# A nanobody against an EthD domain-containing protein

A glutamate on a target loop stands out in this site, an acidic side chain beside a largely hydrophobic surface of helices and strands. The target is an EthD domain-containing protein from Herpotrichiellaceae, possibly one domain of a longer chain. All complexes here are models, and the binding outcomes are predicted from them, not measured.

Target sequence: MPYITMVAYPDTPTATFDEEYYVHKHLPMVFQQWEMYGLLDWKVIKFDKNPGDSRPYIAASYMTWNSAESFKTATATDSMVLMIEDLKNFSNIEPVFLNGSIIGSR

Starting nanobody: QVQLVESGGGLVQAGGSLRLSCAASRSIYFPLRMGWYRQAPGKQRELVADIGLLGKTNYADSVKGRFTIARDNAKNTAYLQMNSLKPEDTAVYYCNAVLFDPDGEDLWGQGTQVTVSS

Folding the sequences together gives this model.
Amino acid sequence: MPYITMVAYPDTPTATFDEEYYVHKHLPMVFQQWEMYGLLDWKVIKFDKNPGDSRPYIAASYMTWNSAESFKTATATDSMVLMIEDLKNFSNIEPVFLNGSIIGSR
Amino acid sequence: QVQLVESGGGLVQAGGSLRLSCAASRSIYFPLRMGWYRQAPGKQRELVADIGLLGKTNYADSVKGRFTIARDNAKNTAYLQMNSLKPEDTAVYYCNAVLFDPDGEDLWGQGTQVTVSS
């Protein structure tokens, strides 16, 4: 069963987020490390402001895994340290992690 | 097997300092959050402090300004610096680690005694 992982970055007054680094450096490195564990693809969403100028999140990544077990295996590897250490290179934001299975499509 | 190993507890006079350490063994899982809880006799276990992947901290009101939590992600270790200790800080301190696995149980240490004498 495909499994979805999302990493969302809240929009706060002091938030910084380098989208060029995230898209061209961080996620390509993540994919290089975790493709072998069943990471199938990634997308980055840059959120528009809602009516009234609200935007709860600046951006999020959306990743598809071939299974939840694949995600658990990948996050238990030493490559997780590389990814965590890289977070500070593009943002000062503590991300929100949202993971789950697809329960419907089409 | 993932295990949490606590160290640094002991007996100290009021106004003194202690530094607790908690190391996760090299494990299959990397903790999303690490933290410390404490339990005094006859009381419920309470959160003391925790810290996320990027270093965002939360503290109980009773310890703010006196305790500092830190995390070394490369060593998978958390530290609790406890300054200006009071007799009310006397408790067993438990390390806690929250894993990425939504179905998994948190990890807990066996606890280390901190005793603050007046």

Numbering is sequential along each chain, not by an antibody scheme. Initially, the binder's CDR1 lies against target Ala76, Met80, Ile84 and Phe97. CDR2 covers target Ile84, Leu87, Phe97 and the loop glutamate, Glu94, while CDR3 reaches Met80 and Phe97. Each variant makes swaps in the best binder so far, the incumbent, and is compared with it.

## CDR1 and the hydrophobic surface

L32P is predicted to leave binding about the same, so the starting design stays. Like leucine, proline at this CDR1 position rests on target Phe97, and binder Tyr29 now settles against target Ala76. A compact nonpolar ring appears to be an adequate substitute.

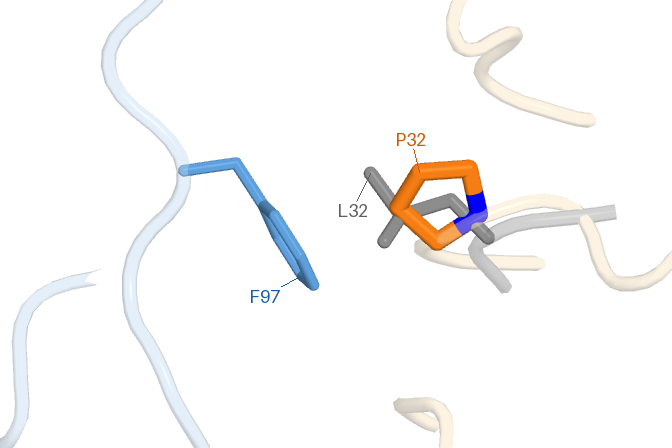
L32P beside target Phe97, with the old side chain gray, the new one orange and target residues blue. Throughout, dashed lines are the polar contacts of just the one model drawn; the text goes by what most predictions agree on, which may be fewer bonds.

I28W+Y29W also makes little predicted difference and is dropped. Binder Trp28 extends isoleucine's contact with target Ala76 to Thr77 and Asp78. However, Trp29 finds no stable contact where tyrosine grazed target Lys72 and Ala76, and binder Phe30 leaves target Met80. The gains and losses may cancel.

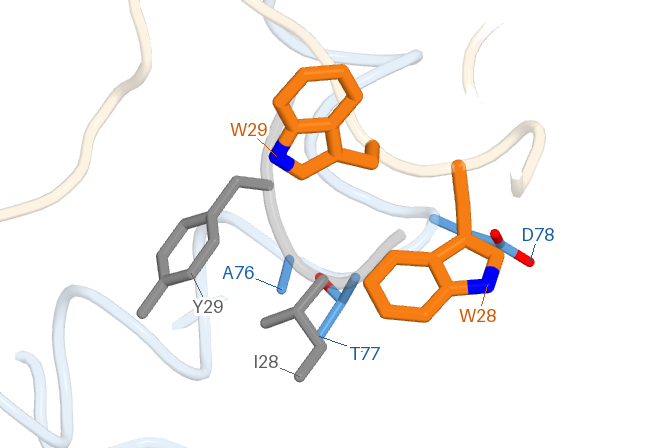
I28W+Y29W near target Ala76, Thr77 and Asp78, with the old binder overlaid on the new pose.

## CDR2 and its neighbors around the glutamate loop

Y29N+L53V is predicted to strengthen binding and becomes the incumbent. In CDR1, Asn29 replaces a glancing contact with hydrogen bonds to target Thr75 and the Lys72 backbone. In CDR2, Val53 keeps leucine's contacts with target Ile84 and Phe97, adds Pro95, and hydrogen-bonds through its backbone to Glu94. Both smaller residues seem to fit more closely, but their contributions cannot be separated.

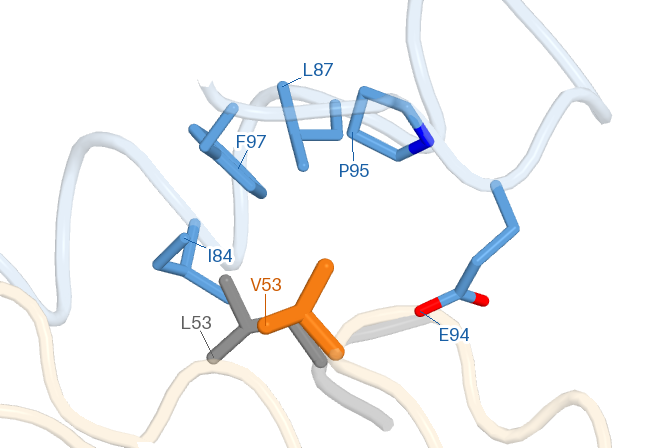
L53V among target Ile84, Leu87, Glu94, Pro95 and Phe97.

With G52K, predicted binding strengthens again, and the swap is kept. Glycine only brushed target Glu94, whereas lysine lies against it, and binder Asn29 gains contact with target Ala76. A positive charge may suit this acidic neighbor, although the modeled contact is packing rather than a salt bridge.

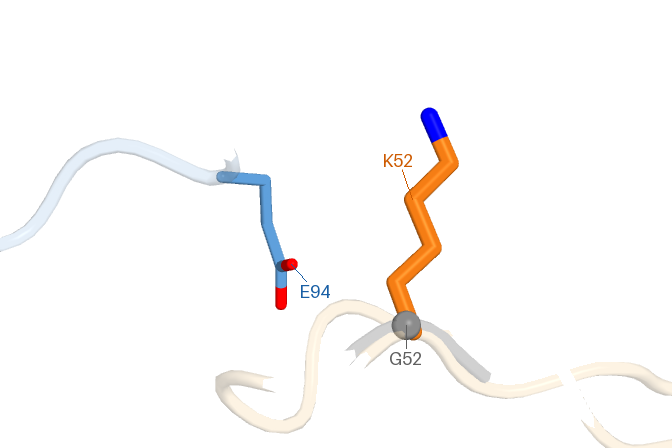
G52K next to target Glu94.

L54P is predicted to weaken binding and is set aside. Binder Leu54 spans target Leu87, Asn92, Ile93 and Glu94, with a backbone hydrogen bond to the last. Proline, which has no backbone NH, only touches Glu94. Binder Val53 and Gly55 lose their bonds to that glutamate too, and Val53 leaves target Pro95, suggesting a distorted CDR2 turn.

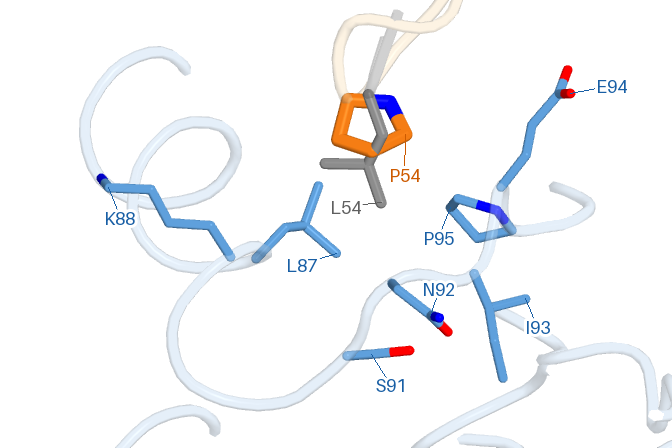
L54P beside target Leu87, Lys88 and the loop from Ser91 to Pro95.

For V53R, the prediction is much weaker binding, so valine stays. It sits against target Ile84 and Pro95 and bonds through its backbone to Glu94, while the arginine variant cannot be placed reliably. A long, charged side chain probably fits poorly in this nonpolar space.

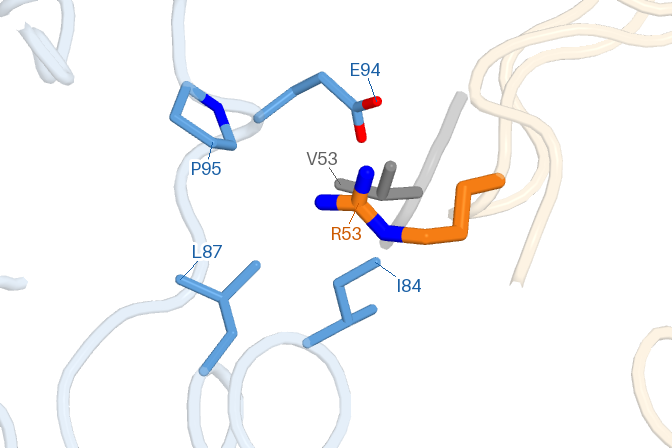
V53R with target Ile84, Leu87, Glu94 and Pro95.

K52N+D103E weakens predicted binding and is discarded. Binder Asn52 still touches target Glu94 and adds a hydrogen bond, but binder Val53 and Leu54 lose their backbone bonds to it, and Val53 slips off target Pro95. In CDR3, Glu103 fails to keep aspartate's salt bridge with target Lys72. Either swap could be responsible.

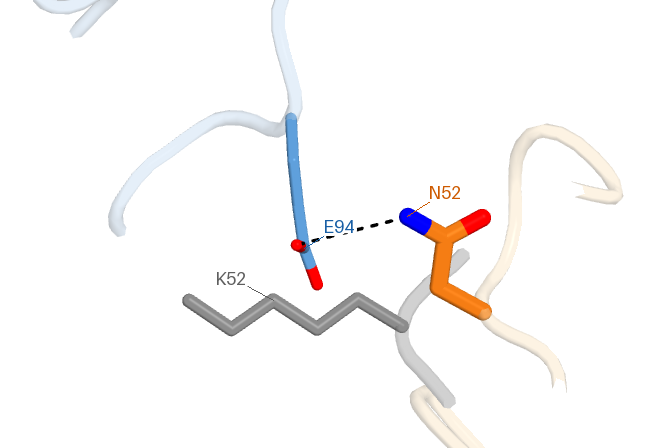
K52N next to target Glu94.

## Across the helix, strand and loop contacts

G55R+F100I is expected to bind about as well as the incumbent and is not adopted. In CDR2, Arg55 keeps glycine's backbone bond to target Glu94 and adds a salt bridge to Glu85. In CDR3, Ile100 retains target Phe71, Thr75 and Phe97 but loses Met80, and its backbone bond moves from Thr75 to Asn99. The new charge pair might offset reduced packing.

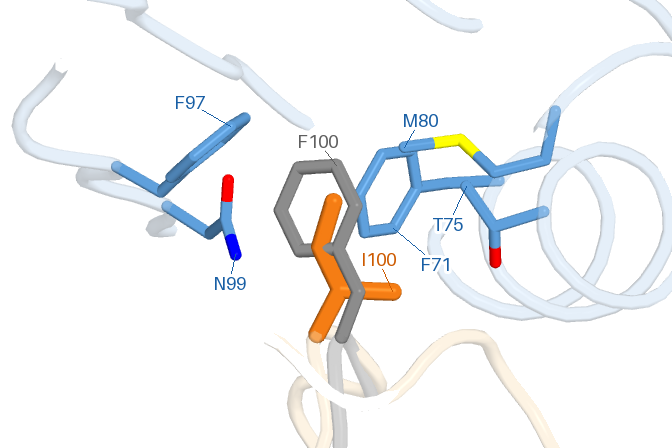
F100I among target Phe71, Thr75, Met80, Phe97 and Asn99.

L32D+K52I is predicted to weaken binding greatly and goes no further. Binder Leu32 and Lys52 lay against target Phe97 and Glu94, respectively, but the variant has no dependable pose. A carboxylate beside an aromatic ring and a hydrocarbon beside an acid are both plausible mismatches.

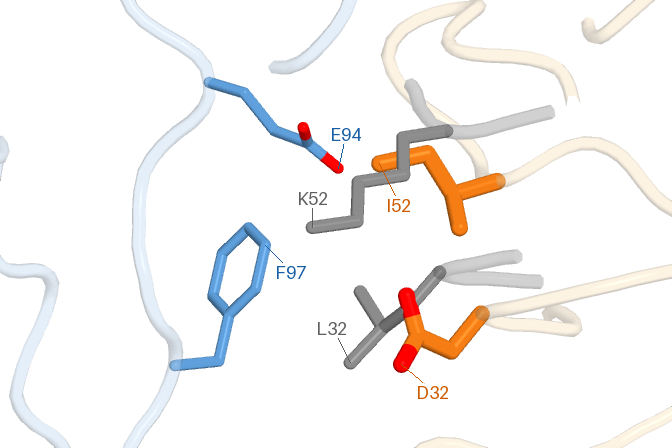
L32D+K52I with target Glu94 and Phe97.

Predicted binding also falls sharply with N29E+F30I, leaving the incumbent in place. Binder Asn29 bonded to target Lys72 and Thr75 and touched Ala76, while Phe30 covered Met80 and Ile84. The variant's placement is too uncertain to interpret. Glutamate lacks asparagine's side-chain hydrogen-bond donor and isoleucine lacks the ring, so either could matter.

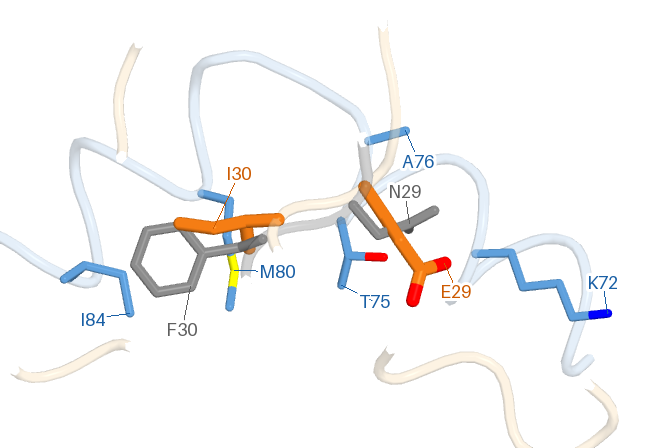
N29E+F30I with target Lys72, Thr75, Ala76, Met80 and Ile84.

L54F is predicted to weaken binding, so leucine stays. The ring touches target Leu87, Glu94 and Pro95 but gives up Asn92 and Ile93. Backbone bonds from binder positions 53 to 55 to Glu94 disappear, as does the Val53 contact with Pro95. The extra bulk may displace CDR2.

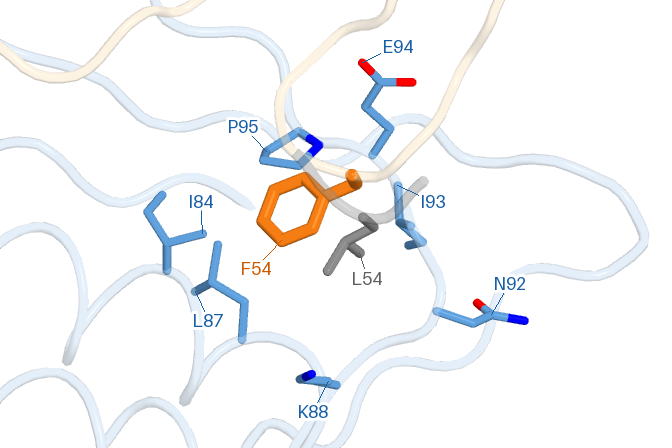
L54F beside target Ile84, Leu87, Lys88 and the loop from Asn92 to Pro95.

L32I strengthens predicted binding by a large margin and becomes the incumbent. Both isomers rest on target Phe97, so the visible gains lie nearby. Binder Asn29 packs against target Thr75, binder Phe30 forms a backbone-to-backbone hydrogen bond with that threonine, and binder Val53 regains contact with Phe97. Isoleucine's branching close to the backbone may seat the neighboring residues better.

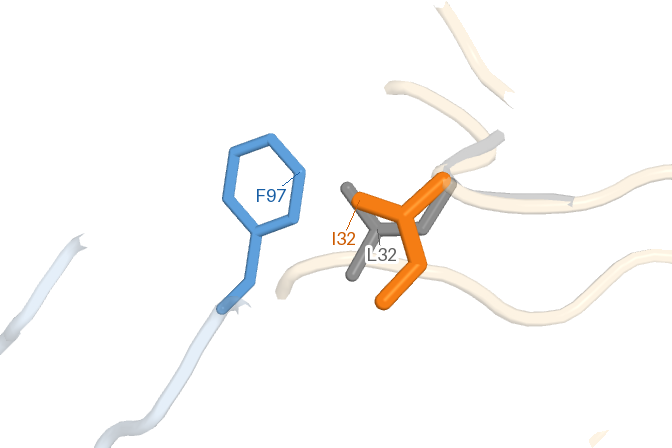
L32I against target Phe97.

## Charges at the margins

G55D is predicted to weaken binding severely and is dropped. Aspartate preserves glycine's backbone bond to target Glu94, and binder Asp101 gains a salt bridge to target Lys72. However, binder Asn29 loses packing on target Thr75, and binder Phe100 loses its bond to Thr75 and its contact with Thr5. Since arginine was tolerated here in a paired swap, repulsion from nearby target acids is likelier than a strict need for glycine.

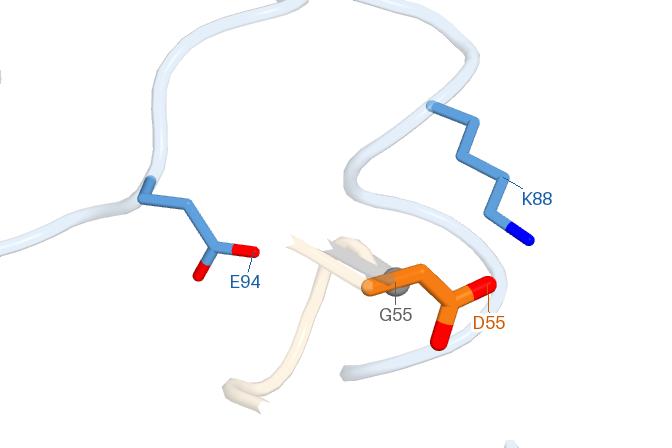
G55D near target Lys88 and Glu94.

With D103Y, predicted binding barely moves, and the incumbent stands. Tyrosine gives up the CDR3 salt bridge to target Lys72 and finds no lasting partner, while binder Leu54 picks up target Lys88. The bridge appears dispensable, which cautions against blaming its loss for the K52N+D103E result.

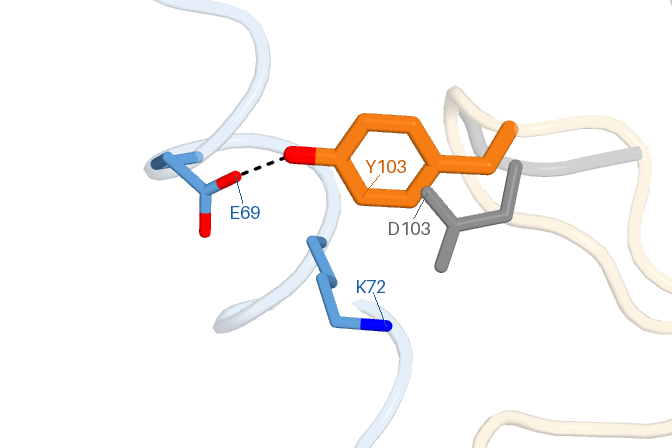
D103Y near target Glu69 and Lys72.

## Side chains around target Ile84 and Leu87

F30W brings a large predicted weakening and is not kept. Tryptophan retains target Met80 and Ile84 and reaches Phe97, while binder Val53 gains target Leu87. But phenylalanine's backbone bond to target Thr75 is gone, and binder Phe100 loses both Thr75 and Met80. The larger ring may crowd CDR3 away from the helices.

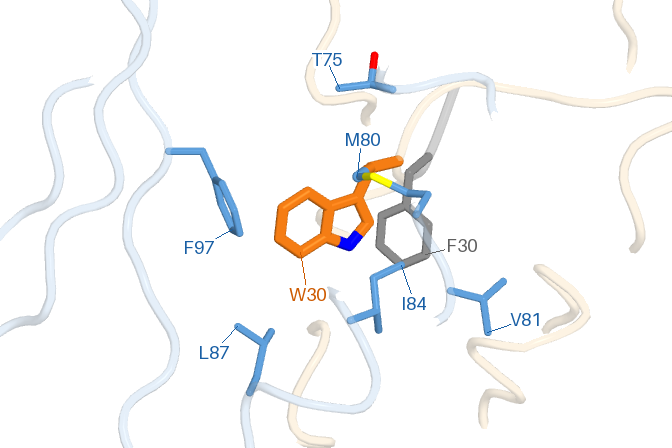
F30W among target Thr75, Met80, Val81, Ile84, Leu87 and Phe97.

V53S is expected to bind far more weakly, so valine remains. Serine keeps target Ile84 and the backbone bond to Glu94, even adding another bond to that glutamate, but loses Pro95 and Phe97. Binder Asn29 and Phe30 loosen from target Thr75, and binder Leu54 from Asn92. New polar links, from binder Asn73 to target Glu85 and binder Asp101 to target Lys72, apparently cannot replace the lost fit.

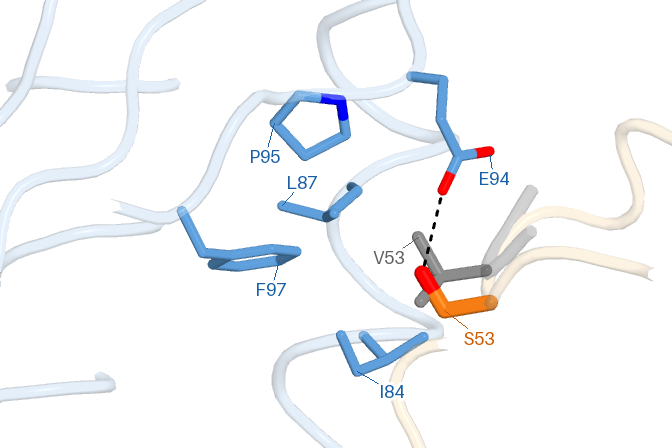
V53S among target Ile84, Leu87, Glu94, Pro95 and Phe97.

F30L is predicted to weaken binding and is set aside. Leucine keeps target Met80 and Ile84 and adds Val81, and binder Asn73 bonds to target Glu85. Yet binder positions 30 and 100 both lose their hold on target Thr75, and binder Asn29 loses its bond to Lys72. With larger and smaller residues both worse, phenylalanine's shape seems to matter.

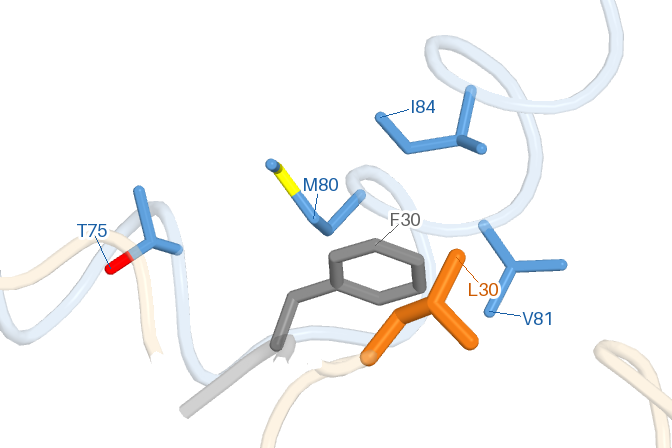
F30L among target Thr75, Met80, Val81 and Ile84.

Under L54Y, predicted binding weakens greatly, and the incumbent holds. Tyrosine keeps leucine's contacts, adds target Lys88 and hydrogen-bonds to the Ser91 backbone. Meanwhile, binder Asn29 loses packing on target Thr75 and Ala76, and binder Val53 leaves Pro95, as with proline and phenylalanine at 54. The ring may shift the binder, though these contacts only partly explain so large a drop.

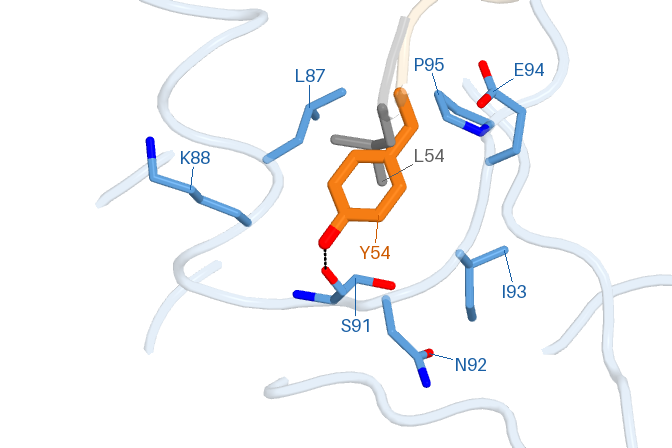
L54Y beside target Leu87, Lys88 and the loop from Ser91 to Pro95.

## What the target wants

The best design carries Y29N+L32I+G52K+L53V. Its interface is modeled with confidence, and it is predicted to bind far more strongly than the start.

Final nanobody: QVQLVESGGGLVQAGGSLRLSCAASRSINFPIRMGWYRQAPGKQRELVADIKVLGKTNYADSVKGRFTIARDNAKNTAYLQMNSLKPEDTAVYYCNAVLFDPDGEDLWGQGTQVTVSS

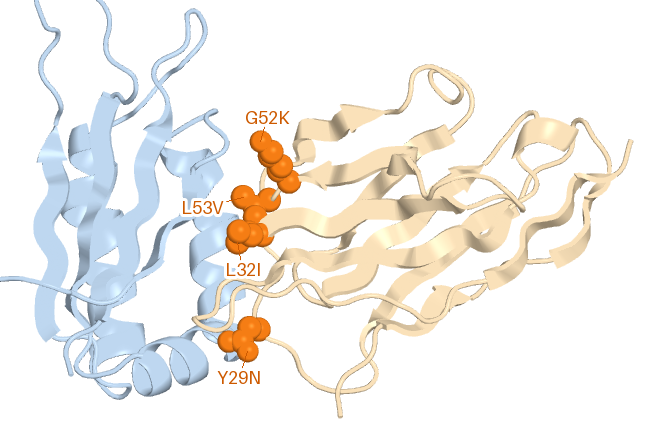
The final complex, with the target pale blue, the binder pale orange and side chains that differ from the start as orange spheres.

The predictions favor closely fitted nonpolar side chains at the center: binder Phe30 on target Met80 and Ile84, Ile32 on Phe97, Val53 among Ile84, Pro95 and Phe97, and Leu54 between Leu87 and the loop. Binder Phe100 links the helices to the strands, although isoleucine was tolerated there alongside G55R.

Around this core, the favored design holds target Glu94 with the binder backbone from 53 to 56 and sets Lys52 beside it. Binder Asn29 and the backbones of Phe30 and Phe100 hydrogen-bond to target Thr75. Binder positions 28 and 103 look more forgiving.

The predictions argue against charged or small polar residues at binder position 53, proline or aromatics at 54, aspartate at 55, and tryptophan or leucine at 30. Acids at 29 and 32 are suspect, but were tried only in pairs. Added contacts at one position tend not to pay when neighboring residues lose their hold on target Thr75 or the Glu94 loop.